User: Here are the target, a response regulator transcription factor from an Anaerolineales bacterium, and a 64-residue minibinder. How does the binder sit?

Target: MVTKTRETPIRVLLVDDHVSLRQGLTILLNQQPQIDIVAQASNGMEALEKAAALKPDVVLLDLMLPDMEPTALCFQLRQVSHKSKILVFSGIDDGEKVYTAVDAGIDGYAVKSMNTADLTNAISQVASGQSYLHPTITRLILHRAASDHKPAALLATAPPRLTERQLEVLLLMASTSTNGEIAERLTVSEETVRTHVKNILRKLNVSNRTQAVLEAVRLGIITV

Starting design: GEEERKRKRRIYLEAKLRKSYHDLEYLKKALRDSSDGFERKMLKRFINELKETIESLKRQIAAL

Predicted starting complex, target first:
Amino acid sequence: MVTKTRETPIRVLLVDDHVSLRQGLTILLNQQPQIDIVAQASNGMEALEKAAALKPDVVLLDLMLPDMEPTALCFQLRQVSHKSKILVFSGIDDGEKVYTAVDAGIDGYAVKSMNTADLTNAISQVASGQSYLHPTITRLILHRAASDHKPAALLATAPPRLTERQLEVLLLMASTSTNGEIAERLTVSEETVRTHVKNILRKLNVSNRTQAVLEAVRLGIITV
Amino acid sequence: GEEERKRKRRIYLEAKLRKSYHDLEYLKKALRDSSDGFERKMLKRFINELKETIESLKRQIAAL
């Protein structure tokens, strides 16, 4: 479904220290009319500089950079371009690295084995406010979150205080619904949904929708 | 009119085709210079996808 507000290509900053792959991806992604690679970066510091200057819609990010840990880079990207979505584009590795990256606040995780059409779709979903997790990653991450549970007794007196409406929104977020789809289903404005999502993130002490779903699984608010 | 739209479309497609051939040569050179197995696999996939784009552009130009 095309939103009524998408009139220009999605502006993407591509971050990968592998020159030939980075340039090959740029070539292929720029064939897609909905994508504009506005800059490239070969390391974390360059990525921060260009994100601050260009404010891209999506940062397509390889986790294996020479100068910066992925968690630190994600937090700093939020500081310099808080509206940019972070989509990791990496190989399937061990689950701890993947889980840590998602927990650190990325908006999606794509794999390098994807063809360009599927990657373009992943970029578009993340840019629109949806979460994207490649299917091979989704089960691993949710299973890891479930085993990283937070017992009710150790949460002191109670889990976070979500209102009934916030819980409804959270459940729809877990089903990967867009804010527009949530708004339609609940018969409210998209602005109202955005306010609910913002309040959910604050109450769960997380930075984005993917983290909110993972934390909800950890707390036992939703099950996988 | 219609003839002007076809002329502008042809100019655009032909420019895109020329750029695609240039990009293909870059990727082929990168593949020849690569010794890393993962990189080579990715470059081969990129080359194949670009070849498909080139064939699609040729068909679009021929249909004008």

Reply: Every structure and effect described here is computed rather than measured. The binder lays two helices against a helical patch and a neighboring loop. On its second helix, Phe38, Met42 and Phe46 gather around target Leu21, while Arg45 and Glu49 hydrogen-bond to the target's Lys112 to Thr116 stretch. Its first helix meets target Gln23 and Ile27.

User: The first round is D23I. Binder Asp23 rests against target Ile27. Is the variant stronger or weaker?

Reply: Weaker, by prediction, and without a reliable pose. Isoleucine seems a natural partner for Ile27, but a hydrophobic match is evidently not enough.

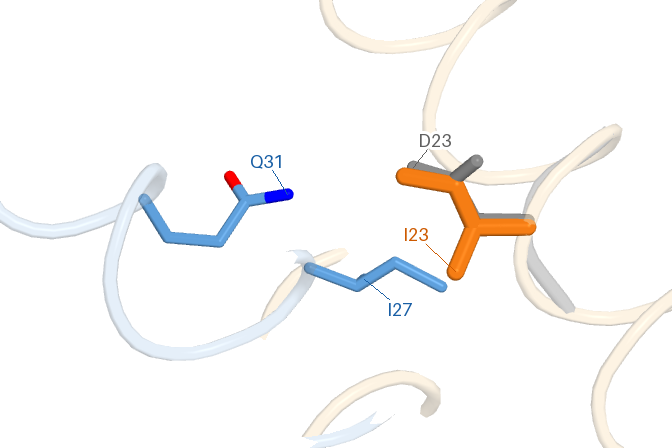
D23I laid onto the earlier pose near target Ile27 and Gln31, with the old side chain gray, the new one orange and target residues blue. Each close-up shows one of several predicted models, with close polar atoms joined by dashes; the text follows the consensus of the predictions, so the two can differ.

User: How would you classify D23F, replacing the same aspartate beside target Ile27?

Reply: As affinity-reducing in the prediction, again with no dependable placement. This position may prefer something small and polar.

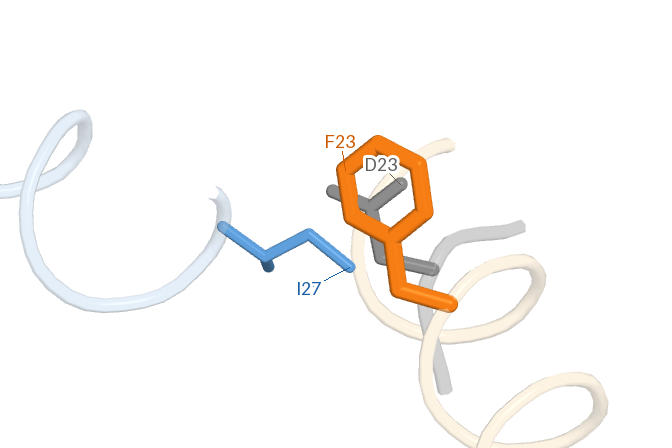
D23F beside target Ile27.

User: In F46Y+T53V, binder Phe46 lies against target Leu21, Gly24, Leu25 and Leu28, and Thr53 grazes target Gln31. Does the pair disrupt association?

Reply: No, it is predicted to promote association, and this becomes the current lead. Tyr46 keeps the ring's contacts, while Val53 settles against Gln31. Swapping threonine's hydroxyl for a methyl may improve packing, but neither edit can be credited separately.

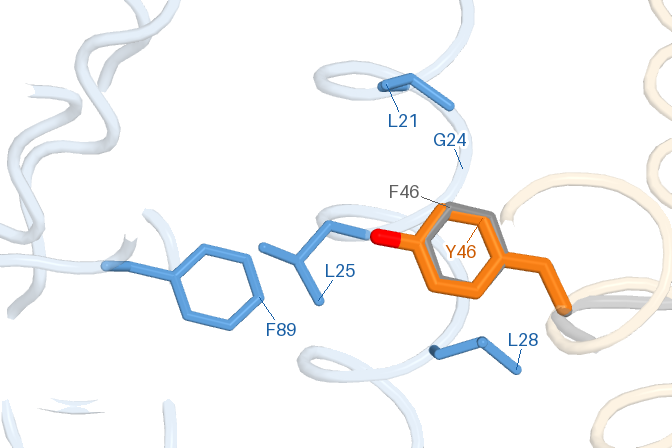
F46Y among target Leu21, Gly24, Leu25, Leu28 and Phe89.

User: Does Y46I, replacing the ring on that leucine patch, undermine what the current lead does well?

Reply: Yes, predicted binding falls sharply and the pose becomes uncertain. Target Gly24 has no side chain, so it probably leaves a hollow that a broad ring covers and isoleucine cannot.

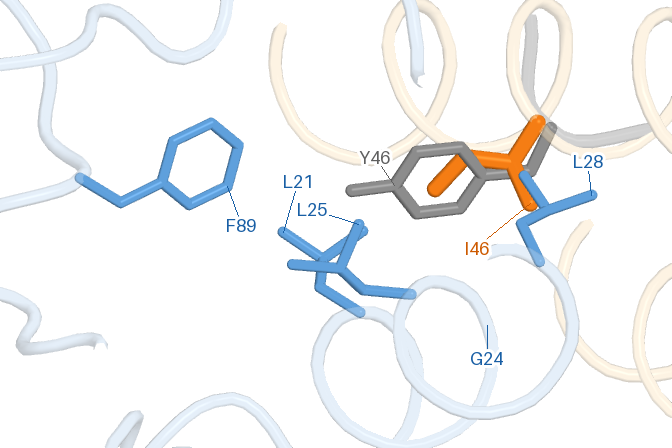
Y46I laid onto the earlier pose near target Leu21, Gly24, Leu25 and Leu28.

User: Binder Glu49 touches target Leu28 and hydrogen-bonds to Thr116, including its backbone. Any benefit from E49S?

Reply: None, it is a predicted liability. Ser49 still touches Leu28 but loses the bonds to Thr116, probably because it is too short to reach.

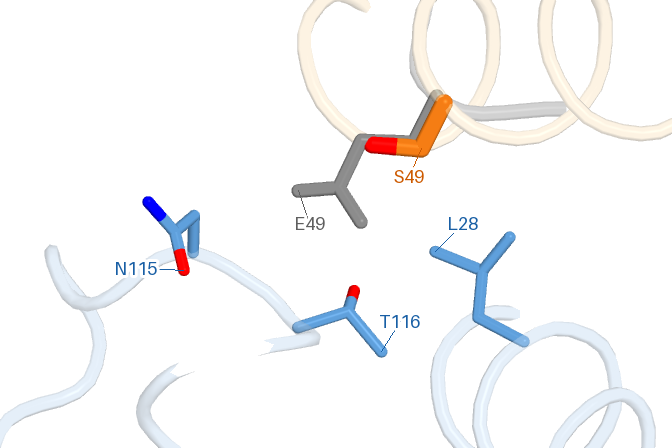
E49S near target Leu28, Asn115 and Thr116.

User: D23N returns to the aspartate against target Ile27. Improvement or liability?

Reply: It improves modelled binding and joins the current lead. Asn23 makes the same contact. Since isoleucine and phenylalanine fared worse, the likely advantage is shedding a charge beside a hydrophobic residue while staying small and polar.

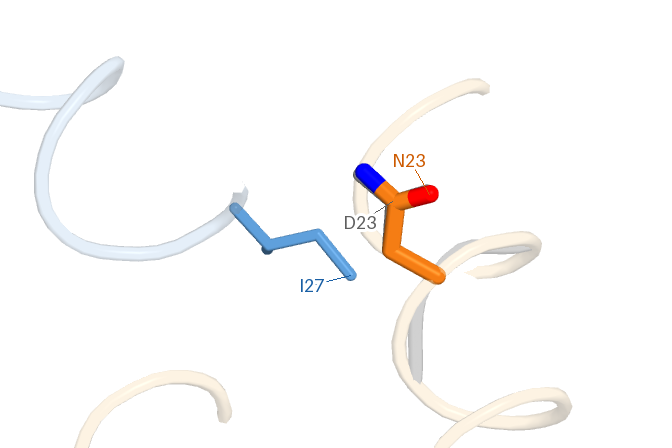
D23N beside target Ile27.

User: Binder Arg45 hydrogen-bonds to the backbone of target Lys112 and Met114. Is R45K stronger or weaker?

Reply: Neither, it is predicted to be about on par, and the current lead keeps arginine. Lys45 retains only the Met114 bond, while binder Glu49 picks up contact with target Asn115. A long, positive hydrogen-bond donor may be enough here.

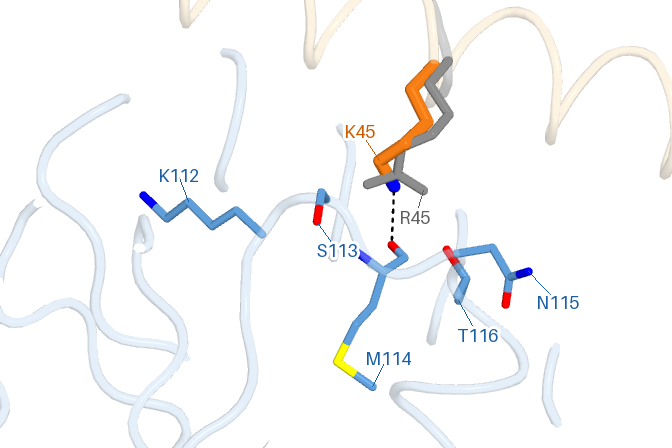
R45K beside the target's Lys112 to Thr116 stretch.

User: R45Y+V53H replaces that loop-binding arginine and the valine against target Gln31. How does it classify?

Reply: Strongly affinity-reducing, by prediction, with no trustworthy pose. Tyrosine may suit the loop's backbone poorly, or histidine may crowd Gln31, but the pair cannot be untangled.

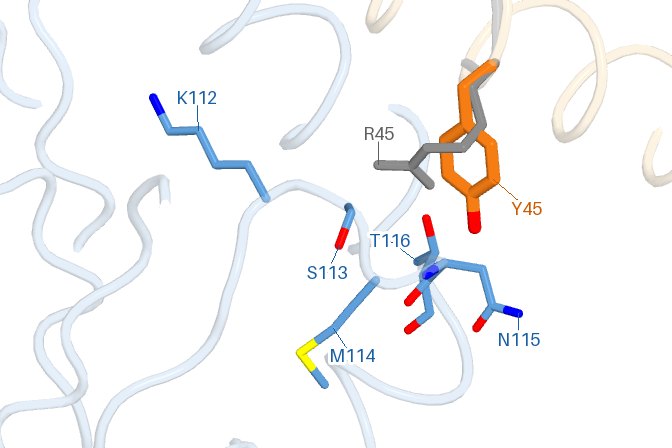
R45Y laid onto the earlier pose near target Lys112 to Thr116.

User: In the current lead, binder Glu39 touches target Leu21 and Leu50 touches target Ile27. Does E39Y+L50I disrupt association?

Reply: Yes, severely in the prediction, and the binder has no settled position. Isoleucine branches close to the backbone and may fit the helix less well than leucine, though either edit could be responsible.

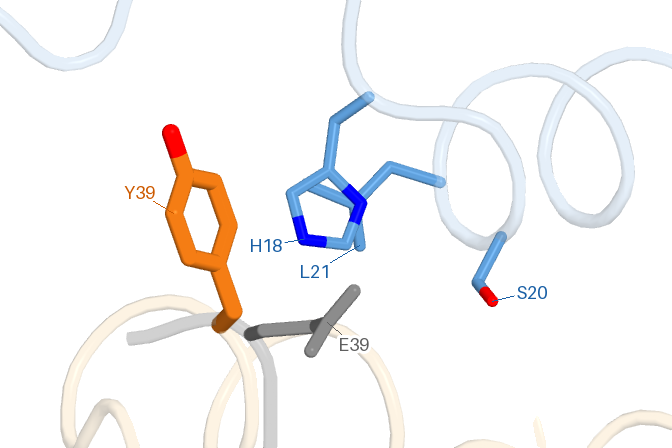
E39Y near target His18, Ser20 and Leu21.

User: Binder Ser20 only brushes target Gln31. Does S20N undermine the current lead?

Reply: No, it builds on it with a large predicted gain and is carried forward. Asn20 hydrogen-bonds to Gln31, presumably because its amide reaches farther than serine's hydroxyl. Binder Glu49 also gains contact with target Asn115, and Leu50 with target Leu28, suggesting that the whole interface seats more snugly.

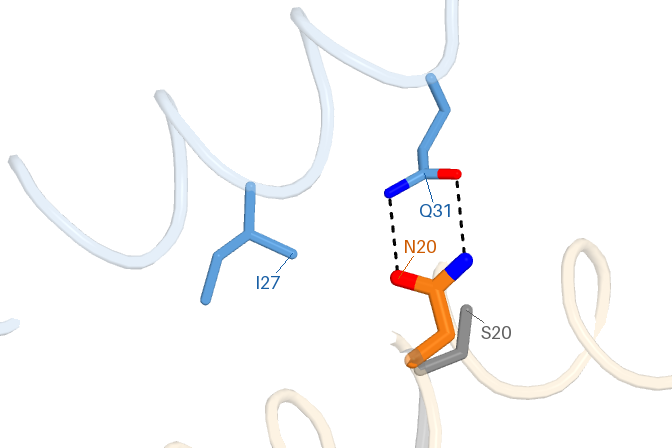
S20N near target Ile27 and Gln31.

User: Any benefit from E39Y alone, replacing the glutamate against target Leu21?

Reply: None, it is computed to be a liability. Tyr39 keeps Leu21 and both touches and hydrogen-bonds to target His18, while binder Glu49 adds packing against target Thr116. However, binder Phe38 loses Leu21. The new ring may displace a more valuable contact.

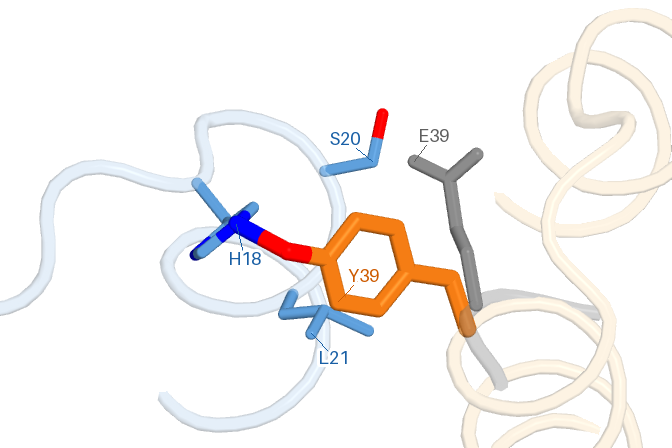
E39Y near target His18, Ser20 and Leu21.

User: Binder Glu49 now touches target Leu28 and Asn115 and bonds to Thr116. Does E49K improve binding, or is it a liability?

Reply: It is a predicted liability. Lys49 keeps only Leu28. Binder Met42 loses target Lys112, and Arg45 trades its backbone bonds for one to target Ser113. Lysine has the length serine lacked but cannot accept hydrogen bonds, so this site probably needs both reach and an acceptor.

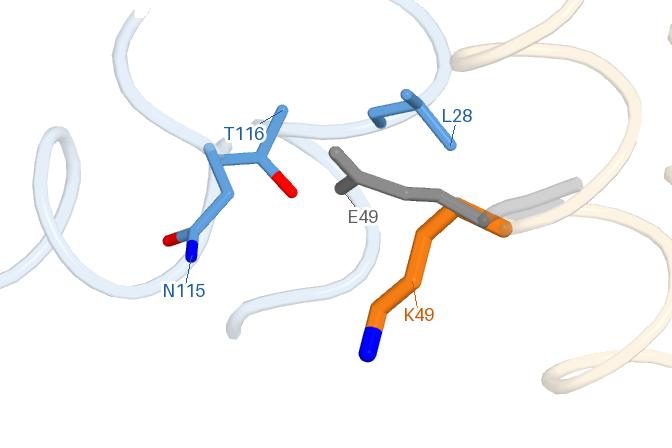
E49K near target Leu28, Asn115 and Thr116.

User: With Asn20 in place, binder Arg45 still bonds to the backbone of target Lys112 and Met114. Is R45K stronger or weaker now?

Reply: Once more the prediction is about level, and arginine stays. Lys45 bonds to Met114 and leans on target Ser113, which suggests the Lys112 bond is dispensable.

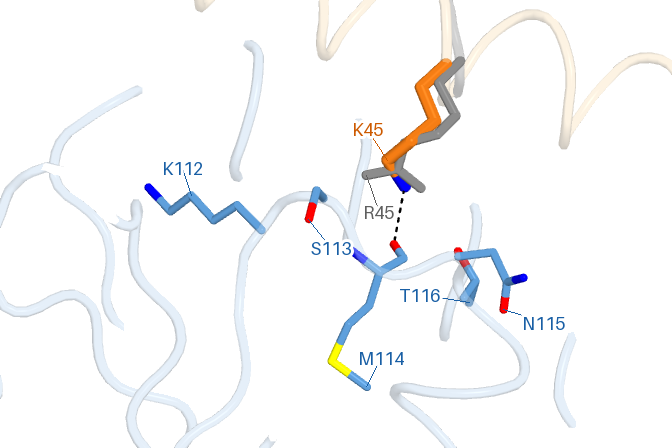
R45K beside target Lys112, Ser113 and Met114.

User: How would you classify E39L+V53A? Binder Glu39 meets target Leu21, and Val53 meets target Gln31.

Reply: Heavily affinity-reducing, as modelled. Both new residues keep those partners, but binder Phe38 loses Leu21 and Leu50 loses target Leu28. The Phe38 loss echoes E39Y, hinting that replacing Glu39 unsettles its neighbor, though the smaller Ala53 may also contribute.

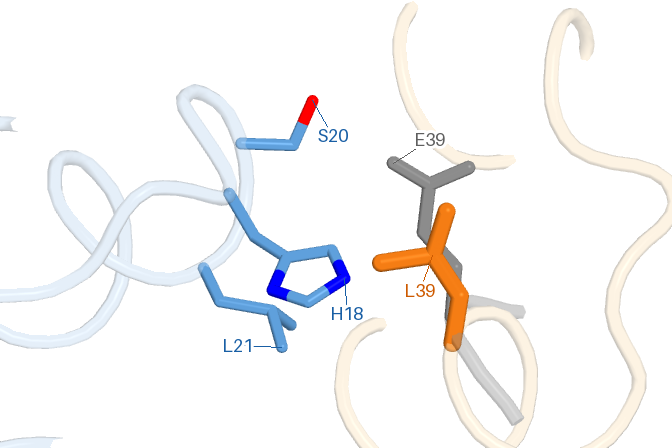
E39L near target His18, Ser20 and Leu21.

User: Binder Lys16 skims target Gln31, and Tyr26 rests on target Gln23. Does K16L+Y26A disrupt association?

Reply: Yes, association is predicted to weaken. Neither new residue holds a consistent target contact. Losing the ring against Gln23 is a plausible cause, but it is not isolated from K16L.

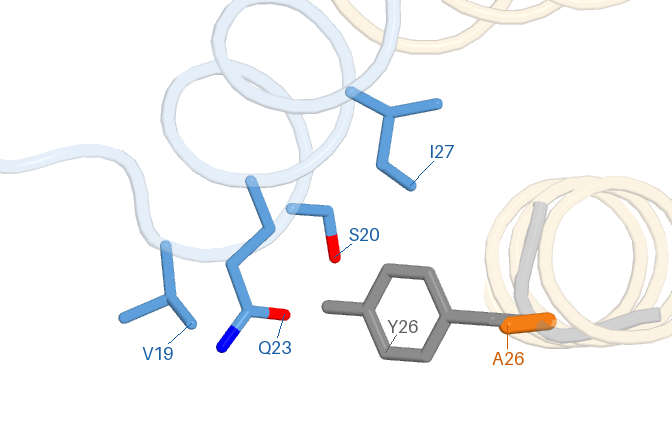
Y26A near target Val19, Ser20, Gln23 and Ile27.

User: Binder Asn23 touches target Ile27, and Leu50 touches both Ile27 and Leu28. Does N23L+L50Y undermine the current lead?

Reply: Yes, predicted binding drops steeply, with no credible pose. Leucine continues the poor showing of hydrophobic residues at binder position 23, and tyrosine may be too bulky at 50. Either could explain it.

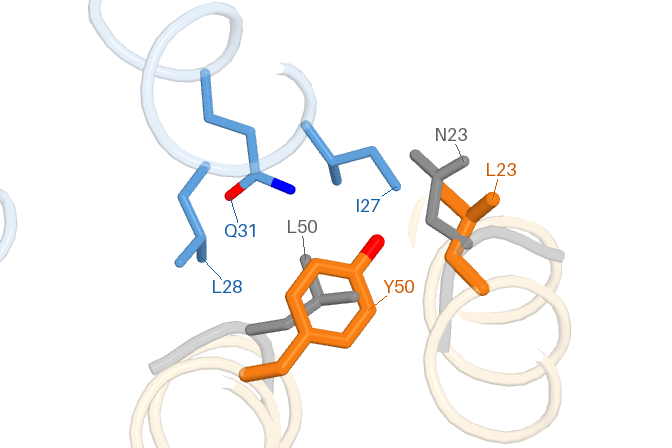
N23L+L50Y near target Ile27, Leu28 and Gln31.

User: Which design comes out best overall?

Reply: The one carrying S20N+D23N+F46Y+T53V. It is predicted to bind far better than the start, with a confidently modelled interface.

Final design: GEEERKRKRRIYLEAKLRKNYHNLEYLKKALRDSSDGFERKMLKRYINELKEVIESLKRQIAAL

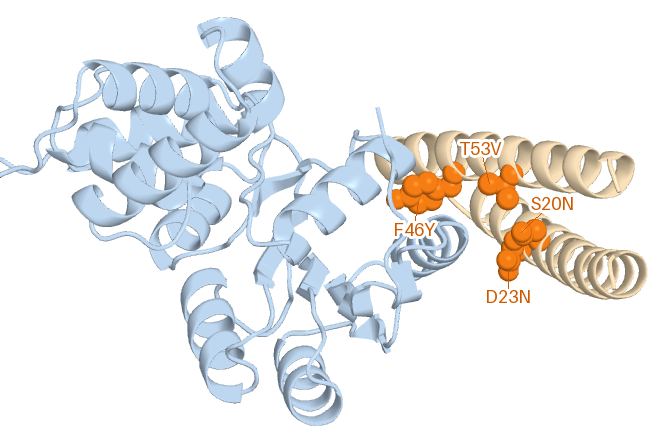
The final complex, with the target pale blue, the binder pale orange and the side chains that differ from the start as orange spheres.

User: What does this target want from a binder?

Reply: The predictions favor a hydrophobic center with well-placed polar partners around it. An aromatic ring at binder position 46 covers target Leu21, Gly24, Leu25 and Leu28, flanked by binder Phe38, Met42, Leu43 and Leu50. Along the target's Lys112 to Thr116 stretch, they favor arginine or lysine at binder position 45 and glutamate at 49. On the first helix, asparagine is preferred at 20, bonding to target Gln31, and at 23, beside target Ile27. Binder Tyr26, Leu50 and Val53 look worth keeping, though they were only changed in pairs.

The predictions disfavor hydrophobic residues at binder position 23, isoleucine at 46, serine or lysine at 49, and replacements for Glu39 that come with Phe38 losing target Leu21.